# A nanobody against a clostridial YbbR-like domain

The target was a YbbR-like domain-containing protein from Clostridium sp.: MTQVPIPITVTISGTQTKLNELSDSLIIITADLTGLDSGTHKVPVKVDLPKEYTLIKTSPETVDITIEP

The starting binder was a nanobody, numbered here sequentially along its chain: DVQLVESGGGVVQPGGSLRLSCVASGYISSLKAMGWYRQAPGKEREKVAHIYRVGVTDYADSAKGRFTISRDESKNTVYLQMNSLRPEDTAAYYCRAVAEYYILDYWGQGTLVTVSS

Predicted starting complex, target first:
């Protein structure tokens, strides 16, 4: 798998107190590569957050991932 | 790469306790978080708990107050202490690890927990 670093902007809601406590260390961003063969794929961005936060949107919503043979 | 091996599953009576273990090997210093998920027959896999590298923990409502996630960094091991078990906790339990600098996550093969009267 070959991956180019891609900036991903996430828009998150929560109480002001919880938003002040949020850091990159608490934001999980992944791409589900299950079942993909070699080649370049557009893969949805998945975001996991602690319970107190709600994901509003990601930009981009997909990323290009190249899987080498 | 990171490899995850779960253990500690089994059959217990309602009200009982189990402690699940997940031993991580490989490039462990790059992990942002580890956690436990479960999947009951006919249901989607669901989060049970996460523990982040910075020490923050996060629990699903169904686990809060009964389950405790903890980490032993000296043994590269994450635990799930499950108390006051109920039949609805019956599921395959999976360990998850999330890389800090990469969009990949890693999963174990799972350990079965059965709570039956």
């Amino acid at each position: 798998m070959t991956q180019v670093p891609i900036p991903i902007t996430v828009t998150i809601s929560g109480t002001q107190t919880k938003l002040n406590e949020l850091s990159d260390s608490l934001i999980i961003i992944t791409a589900d590569l299950t079942g993909l063969d070699s080649g370049t794929h557009k893969v949805p961005v998945k975001v996991d957050l602690p319970k107190e936060y709600t994901l509003i949107k990601t930009s981009p919503e997909t990323v290009d991932i190249t899987i080498e043979p | 790469d990171v490899q995850l091996v779960e253990s500690g599953g089994g059959v217990v009576q309602p009200g009982g306790s189990l402690r699940l273990s997940c031993v991580a090997s490989g490039y462990i210093s790059s992990l942002k978080a580890m956690g436990w998920y479960r999947q009951a027959p006919g249901k989607e896999r669901e989060k049970v708990a996460h523990i982040y590298r910075v020490g923050v923990t996060d629990y699903a409502d169904s686990a809060k107050g009964r389950f405790t996630i903890s980490r032993d960094e000296s043994k590269n091991t994450v635990y799930l202490q499950m108390n006051s078990l109920r039949p609805e906790d019956t599921a395959a339990y999976y360990c998850r690890a999330v890389a800090e600098y990469y969009i990949l996550d890693y999963w174990g093969q799972g350990t079965l927990v059965t709570v039956s009267s």

The nanobody lay along a target strand containing Ile28 and Thr30. Its CDR1 and CDR2 met a short helix at Asp24 to Leu26, CDR2 and the framework reached the charged stretch from Asp48 to Glu52, and CDR3 extended toward the target's N-terminus.

All structures and binding effects described here were computed, not measured. Each design was made by editing the baseline, the best nanobody so far, and compared with it.

## Tyrosine 59 to aspartate, isoleucine 103 to leucine

In CDR2, Tyr59 grazed the target's Lys51. In CDR3, Ile103 packed against target Thr30 and Ala31, with a backbone hydrogen bond to the latter. This design was a better predicted binder and became the baseline. Asp59 formed a backbone hydrogen bond with Lys51, while Leu103 kept the old contacts and added Ile29. Leucine branches farther from the backbone, which may have extended its reach, although either edit could have contributed.

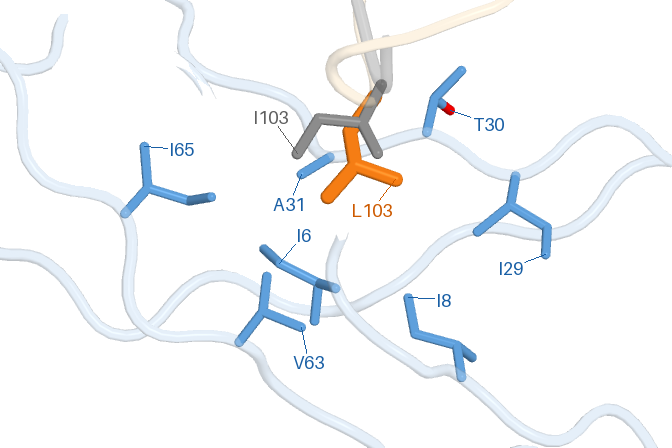
Isoleucine 103 to leucine near target Ile29, Thr30 and Ala31, with the old side chain gray, the new one orange and target residues blue. Throughout, dashed lines are the polar contacts of just the one model drawn; the text goes by what most predictions agree on, which may be fewer bonds.

## Valine 54 to threonine, aspartate 58 to glycine, leucine 103 to valine

Val54 in CDR2 touched target Ser25, Asp58 packed on Pro50 and hydrogen-bonded to the Lys51 backbone, and Leu103 covered Ile29 to Ala31. Predicted affinity was much lower. No reliable binding arrangement emerged, perhaps because two side chains had been shortened at once.

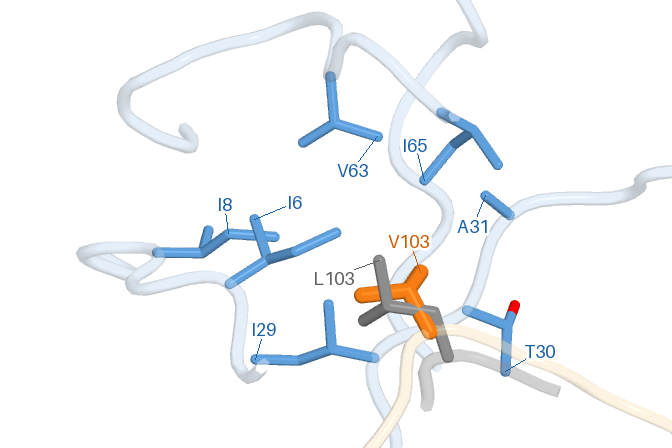
Leucine 103 to valine, with target Ile29, Thr30 and Ala31.

## Tyrosine 102 to tryptophan

Tyr102 in CDR3 rested on target Gln3. The edit left predicted binding essentially unchanged and was not kept. Tryptophan only brushed Met1 and Gln3, and the binder's Leu104 lost contact with target Leu33. The larger ring apparently found little to cover.

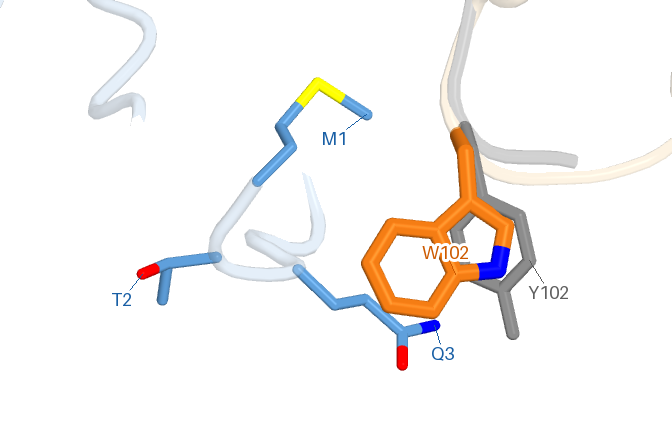
Tyrosine 102 to tryptophan beside target Met1, Thr2 and Gln3.

## Tyrosine 101 to glutamate, tyrosine 102 to tryptophan, aspartate 105 to glutamate

Within CDR3, Tyr101 skimmed target Gln3, Tyr102 packed on it, and Asp105 lay against Thr30. The calculation favored this combination, which became the baseline.

Glu101 had no lasting contact, but Trp102 now covered target Gln3, Pro5, Ile6, Ile8 and Ile65 and hydrogen-bonded to the Ile6 backbone. Glu105 gained a hydrogen bond to Thr30 and a salt bridge to Lys46, despite the nearby negative Asp32. The binder's Tyr37, Lys47 and His50 also engaged target Asp48. Since tryptophan alone had made no difference, one or both glutamates probably helped it settle onto this hydrophobic patch.

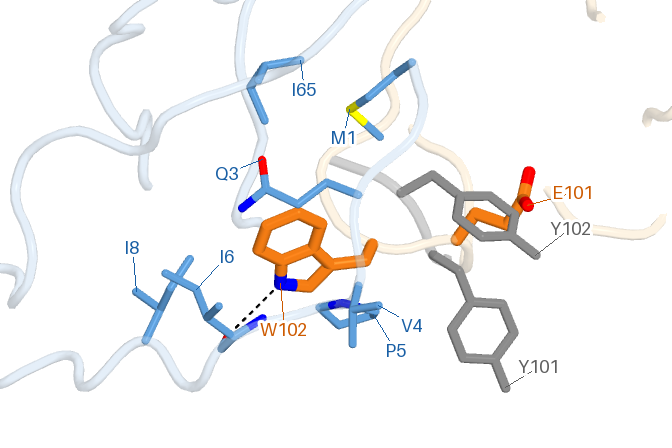
Tyrosine 102 to tryptophan and tyrosine 101 to glutamate, with target Gln3, Pro5, Ile6, Ile8 and Ile65.

## Alanine 99 to serine, tryptophan 102 to tyrosine, leucine 103 to phenylalanine

Ala99 in CDR3 had no steady partner, Trp102 covered the target's hydrophobic patch, and Leu103 lay along Ile29 to Ala31. The result was a poorer predicted binder. Ser99 made no steady contact either, and Tyr102 retained only Pro5. Phe103 reached Ile8, Val63 and Ile65 but lost the backbone bond to Ala31, so its added packing may not have repaid the losses.

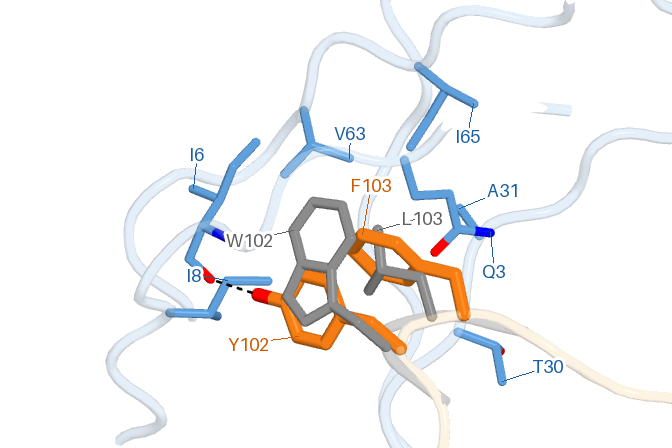
Leucine 103 to phenylalanine and tryptophan 102 to tyrosine, near target Ile6, Ile8, Ala31 and Ile65.

## Lysine 32 to tyrosine, arginine 96 to threonine, leucine 103 to glutamine

Lys32 in CDR1 hydrogen-bonded to the backbone of target Asp24 and Ile27. Arg96 in CDR3 bound Thr30 and Asp48, and Leu103 packed on Ile29 to Ala31. The edits were predicted to diminish binding greatly, and the complex could not be modelled with confidence. Losing the lysine's amino group and putting an amide on a hydrophobic surface were both plausible causes.

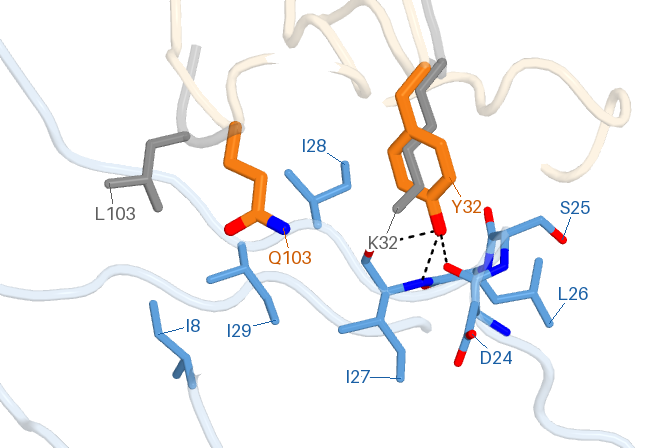
Leucine 103 to glutamine and lysine 32 to tyrosine, with target Ile8 and Asp24 to Ile29.

## Leucine 104 to alanine, glutamate 105 to aspartate

Leu104 in CDR3 touched target Met1, while Glu105 bound Thr30 and Lys46. Predicted affinity was lower. Ala104 merely grazed Thr30, and Asp105 packed there without either polar bond, probably because it was one carbon too short. The binder's Leu103 also lost its backbone bond to target Ala31.

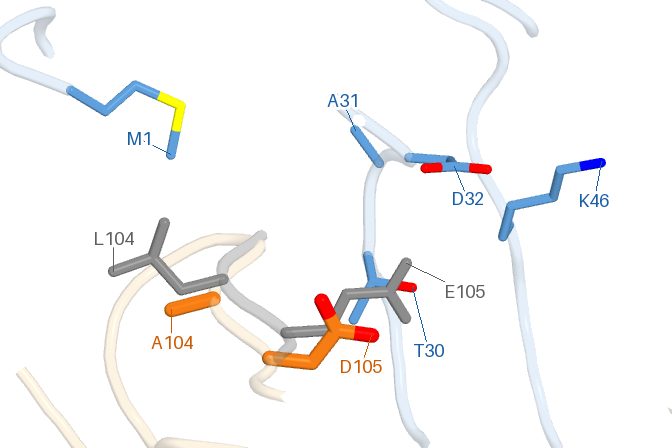
Glutamate 105 to aspartate and leucine 104 to alanine, near target Met1, Thr30 and Lys46.

## Tyrosine 52 to histidine, glutamate 105 to isoleucine

Tyr52 in CDR2 packed on target Leu26 and Ile28, and Glu105 bound Thr30 and Lys46. The calculation strongly disfavored this design and gave it no dependable placement. Histidine offers less nonpolar surface and isoleucine cannot form a salt bridge, so either could have mattered.

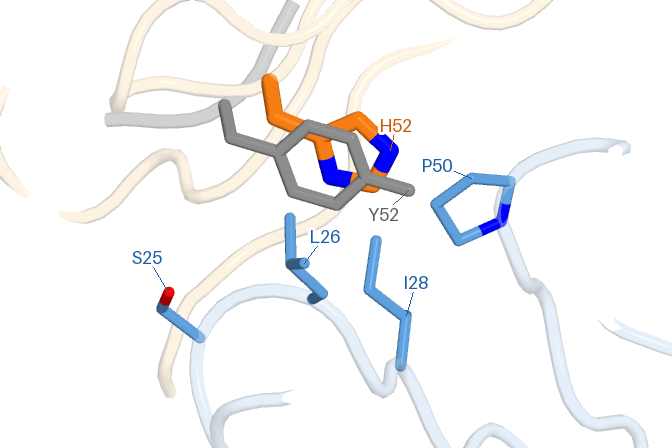
Tyrosine 52 to histidine beside target Leu26, Ile28 and Pro50.

## Arginine 96 to glutamine

Arg96 hydrogen-bonded to target Thr30 and formed a salt bridge with Asp48, but sat near the positive Lys46. The edit was predicted to boost binding and was carried forward.

Gln96 made no persistent contact. Instead, the binder's His50 gained packing on target Ile28 and a hydrogen bond to Asp48, and its Lys47 packed on Asp48, while its Tyr37 lost its bond there. Removing the arginine likely relieved repulsion and let neighboring residues fit better. A salt bridge can cost more than it gives when a like charge lies beside it.

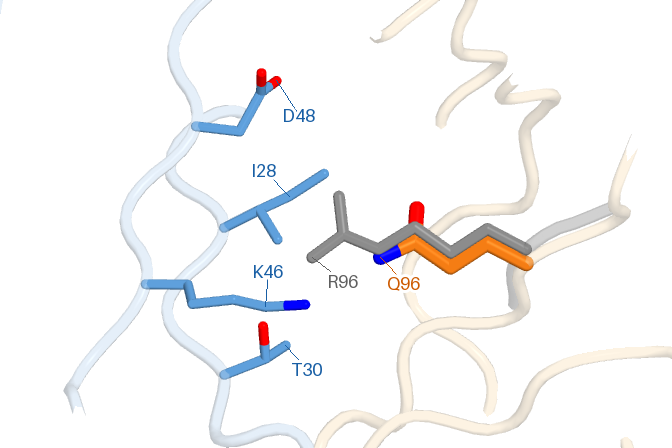
Arginine 96 to glutamine, with target Ile28, Thr30, Lys46 and Asp48.

## Valine 98 to leucine, leucine 103 to glutamate, glutamate 105 to glutamine

Val98 in CDR3 packed on target Ile28, Leu103 now touched Ile8 as well as Ile29 to Ala31, and Glu105 paired with Lys46. This was a far poorer predicted binder, with no convincing modelled complex. A charge among nonpolar residues at 103 was one likely liability, and the neutralized 105 another.

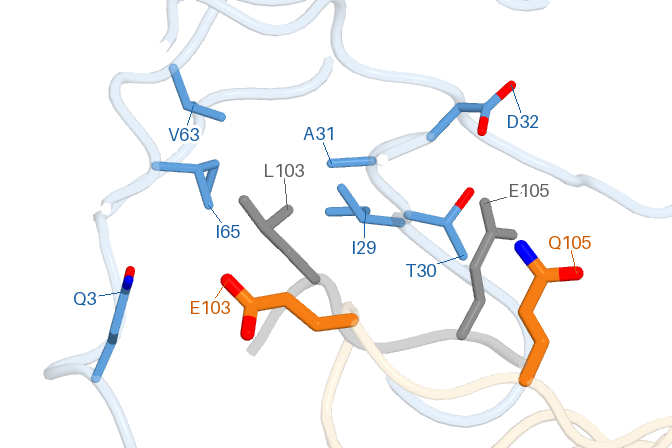
Leucine 103 to glutamate and glutamate 105 to glutamine, near target Ile29, Thr30, Ala31 and Asp32.

## Leucine 103 to phenylalanine

Leu103 packed on target Ile8 and Ile29 to Ala31, hydrogen-bonding to the Ala31 backbone. With this single edit, predicted affinity fell sharply. Phenylalanine reached Val63 and Ile65 but gave up Ile8 and the backbone bond. The binder's Trp102 also lost target Ile65 and its bond to Ile6, suggesting that the two rings competed for space.

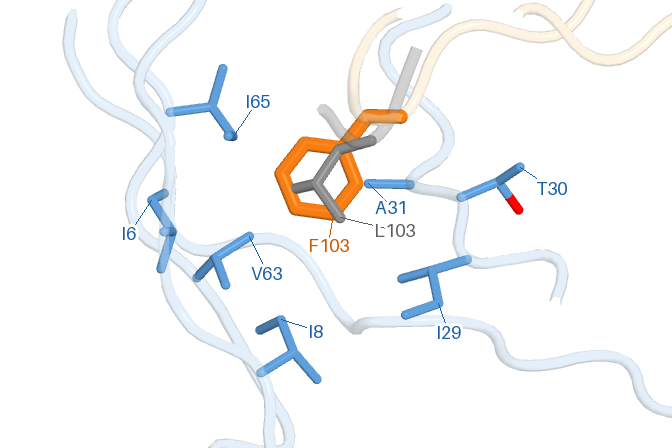
Leucine 103 to phenylalanine among target Ile8, Ala31, Val63 and Ile65.

## Tyrosine 52 to phenylalanine, glutamate 105 to aspartate

Tyr52 covered target Leu26 and Ile28, and Glu105 reached Thr30 and Lys46. The pair was disfavored by the calculation. Phe52 preserved the packing and added Ser25, whereas Asp105 again lost both polar bonds, making it the likelier cause. The binder's Arg45 also came near the like-charged target Lys46.

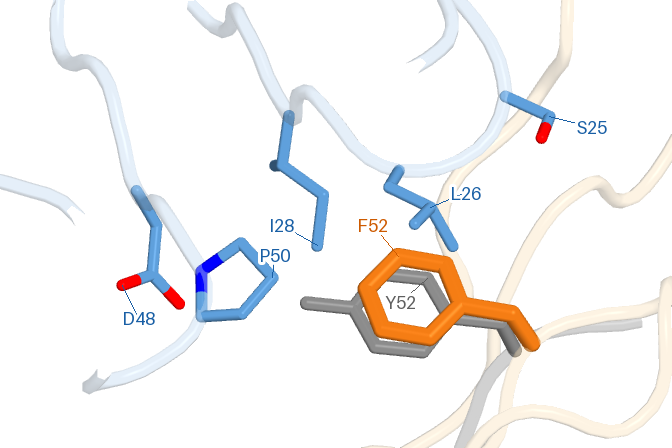
Tyrosine 52 to phenylalanine, with target Ser25, Leu26 and Ile28.

## Lysine 32 to serine, aspartate 58 to glycine, leucine 103 to serine

Lys32 bonded to the target backbone at Asp24 and Ile27, Asp58 to that at Lys51, and Leu103 packed between Ile8 and Ala31. Predicted affinity was far lower, and the binder's position was uncertain. The small replacements presumably weakened anchors in all three CDRs.

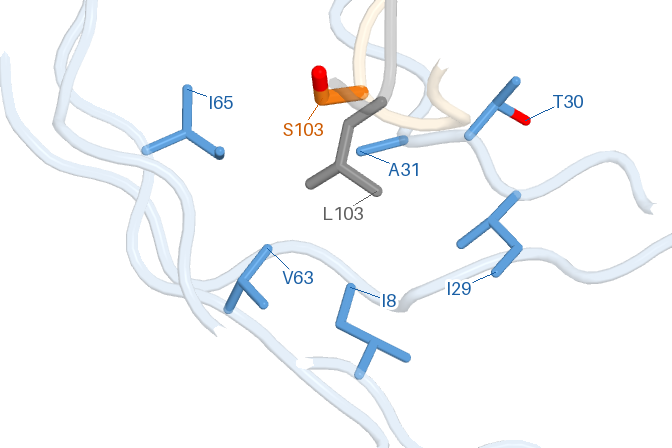
Leucine 103 to serine, laid onto the baseline's pose near target Ile8, Ile29 and Ala31.

## Lysine 32 to glutamate, tyrosine 52 to glutamine, leucine 103 to histidine

Lys32 bound the target backbone at Asp24 and Ile27, Tyr52 covered Leu26 and Ile28, and Leu103 lay on Ile8 and Ile29 to Ala31. The calculation heavily disfavored this design and found no trustworthy arrangement. Glutamate cannot donate hydrogen bonds to backbone carbonyls, and the other edits made hydrophobic contacts more polar, so all three may have contributed.

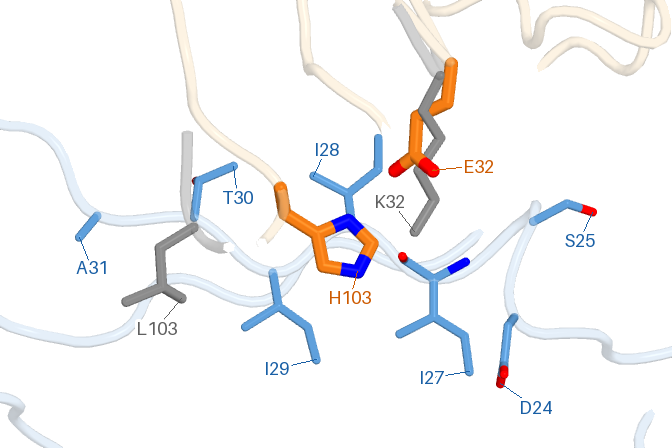
Leucine 103 to histidine and lysine 32 to glutamate, laid onto the baseline's pose near target Asp24, Ile27 and Ala31.

## Tyrosine 52 to arginine, glutamate 105 to aspartate

Tyr52 rested on target Leu26 and Ile28, while Glu105 bonded to Thr30 and Lys46. These edits were predicted to diminish binding severely. Arg52 nevertheless kept the packing, added Pro50, bonded to the Leu26 and Asp48 backbones and formed a salt bridge with Asp48. Asp105 lost its polar bonds, and the binder's Asp58 released the target's Lys51 backbone. The contacts did not explain so large a drop, though burying arginine's charge may have been costly.

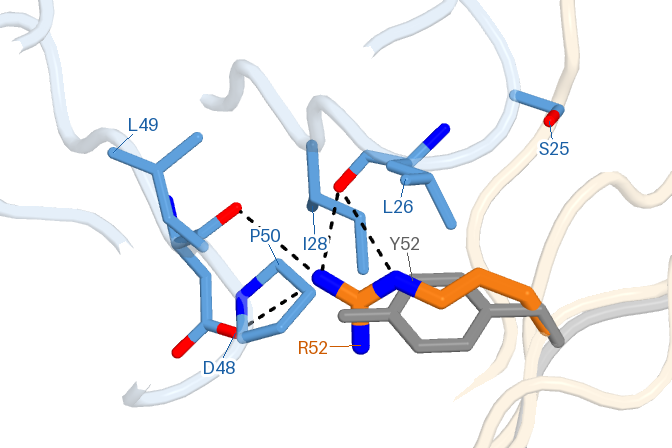
Tyrosine 52 to arginine, with target Leu26, Ile28, Asp48 and Pro50.

## Aspartate 59 to asparagine, glutamate 105 to aspartate

Asp59 made a backbone hydrogen bond with target Lys51, and Glu105 engaged Thr30 and Lys46. The design was a poorer predicted binder. Asn59 only brushed Lys51, and Asp105 kept just its Thr30 packing. Either loss could have accounted for the decline.

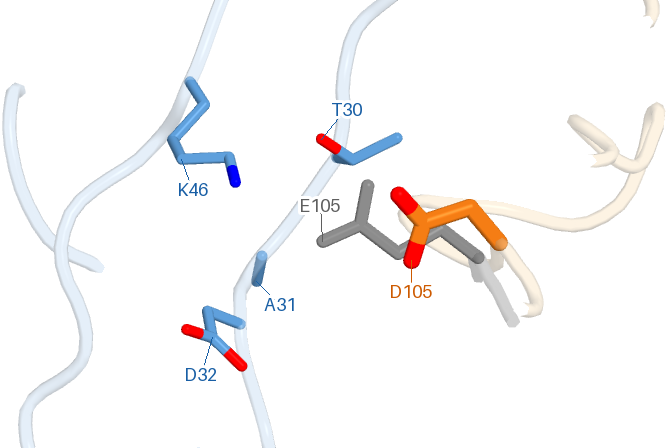
Glutamate 105 to aspartate near target Thr30, Asp32 and Lys46.

## Aspartate 58 to glutamate, valine 98 to glycine, leucine 104 to phenylalanine

Asp58 touched target Pro50 and Lys51, close to the acidic Asp48 and Glu52. Val98 packed on Ile28, and Leu104 now only grazed Thr30. Predicted affinity dropped steeply, with no credible complex to inspect. Glycine may have uncovered Ile28 and loosened CDR3, but the effects could not be separated.

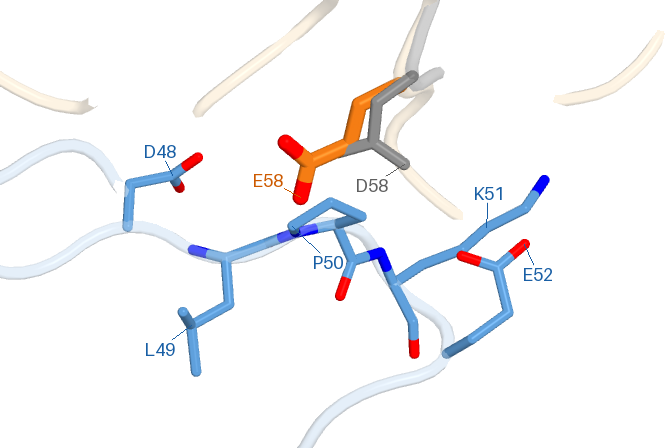
Aspartate 58 to glutamate, laid onto the baseline's pose beside target Asp48 to Glu52.

## Leucine 103 to isoleucine

Leu103 packed on target Ile8, Ile29, Thr30 and Ala31. Restoring the original residue gave a much poorer predicted binder. Isoleucine held only Ala31, including the backbone bond, and the binder's Trp102 lost target Ile65 and its bond to Ile6. Because the two isomers differ only in branching, shape probably mattered more than hydrophobicity.

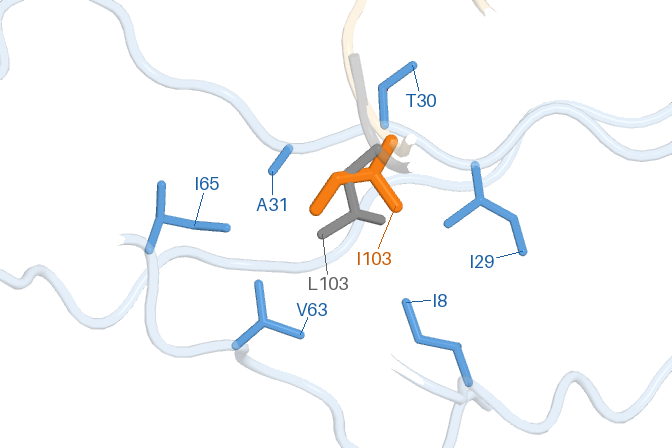
Leucine 103 to isoleucine, with target Ile8, Ile29, Thr30 and Ala31.

## The final design

The best design carried Asp59, Gln96, Glu101, Trp102, Leu103 and Glu105. It was a far better predicted binder than the starting nanobody, although its modelled interface was only moderately confident.

Its sequence was: DVQLVESGGGVVQPGGSLRLSCVASGYISSLKAMGWYRQAPGKEREKVAHIYRVGVTDDADSAKGRFTISRDESKNTVYLQMNSLRPEDTAAYYCQAVAEEWLLEYWGQGTLVTVSS

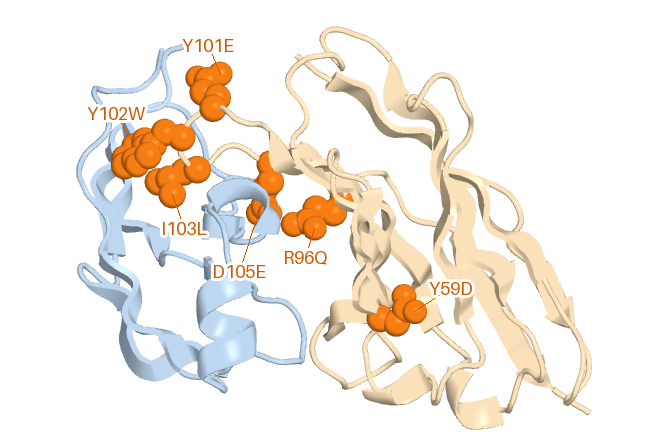
The final complex, with the target pale blue, the binder pale orange and side chains that differ from the start as orange spheres.

## What the target wants

The predictions favored a fitted hydrophobic pair in CDR3: tryptophan at 102 over the target's Pro5, Ile6, Ile8 and Ile65, and leucine at 103 on Ile8 and Ile29 to Ala31, each with a hydrogen bond to the target backbone. Tryptophan reached that patch only in designs also carrying Glu101 and Glu105. Near the target's Lys46, the predictions preferred a long acidic side chain at 105 and neutral glutamine over arginine at 96.

Elsewhere, the best model relied on binder Lys32 for backbone hydrogen bonds, Tyr52 and Val98 for packing around target Leu26 and Ile28, and Lys47 and His50 for target Asp48. Binder Asp58, Asp59 and Asp61 held target Lys51. None of these positions was edited alone, so their individual importance remained uncertain.

The clearest choices to avoid were phenylalanine and isoleucine at 103. Designs with small or polar residues there, nonaromatic residues at 52, replacements for Lys32 or a return to aspartate at 105 were also disfavored, though always alongside other edits.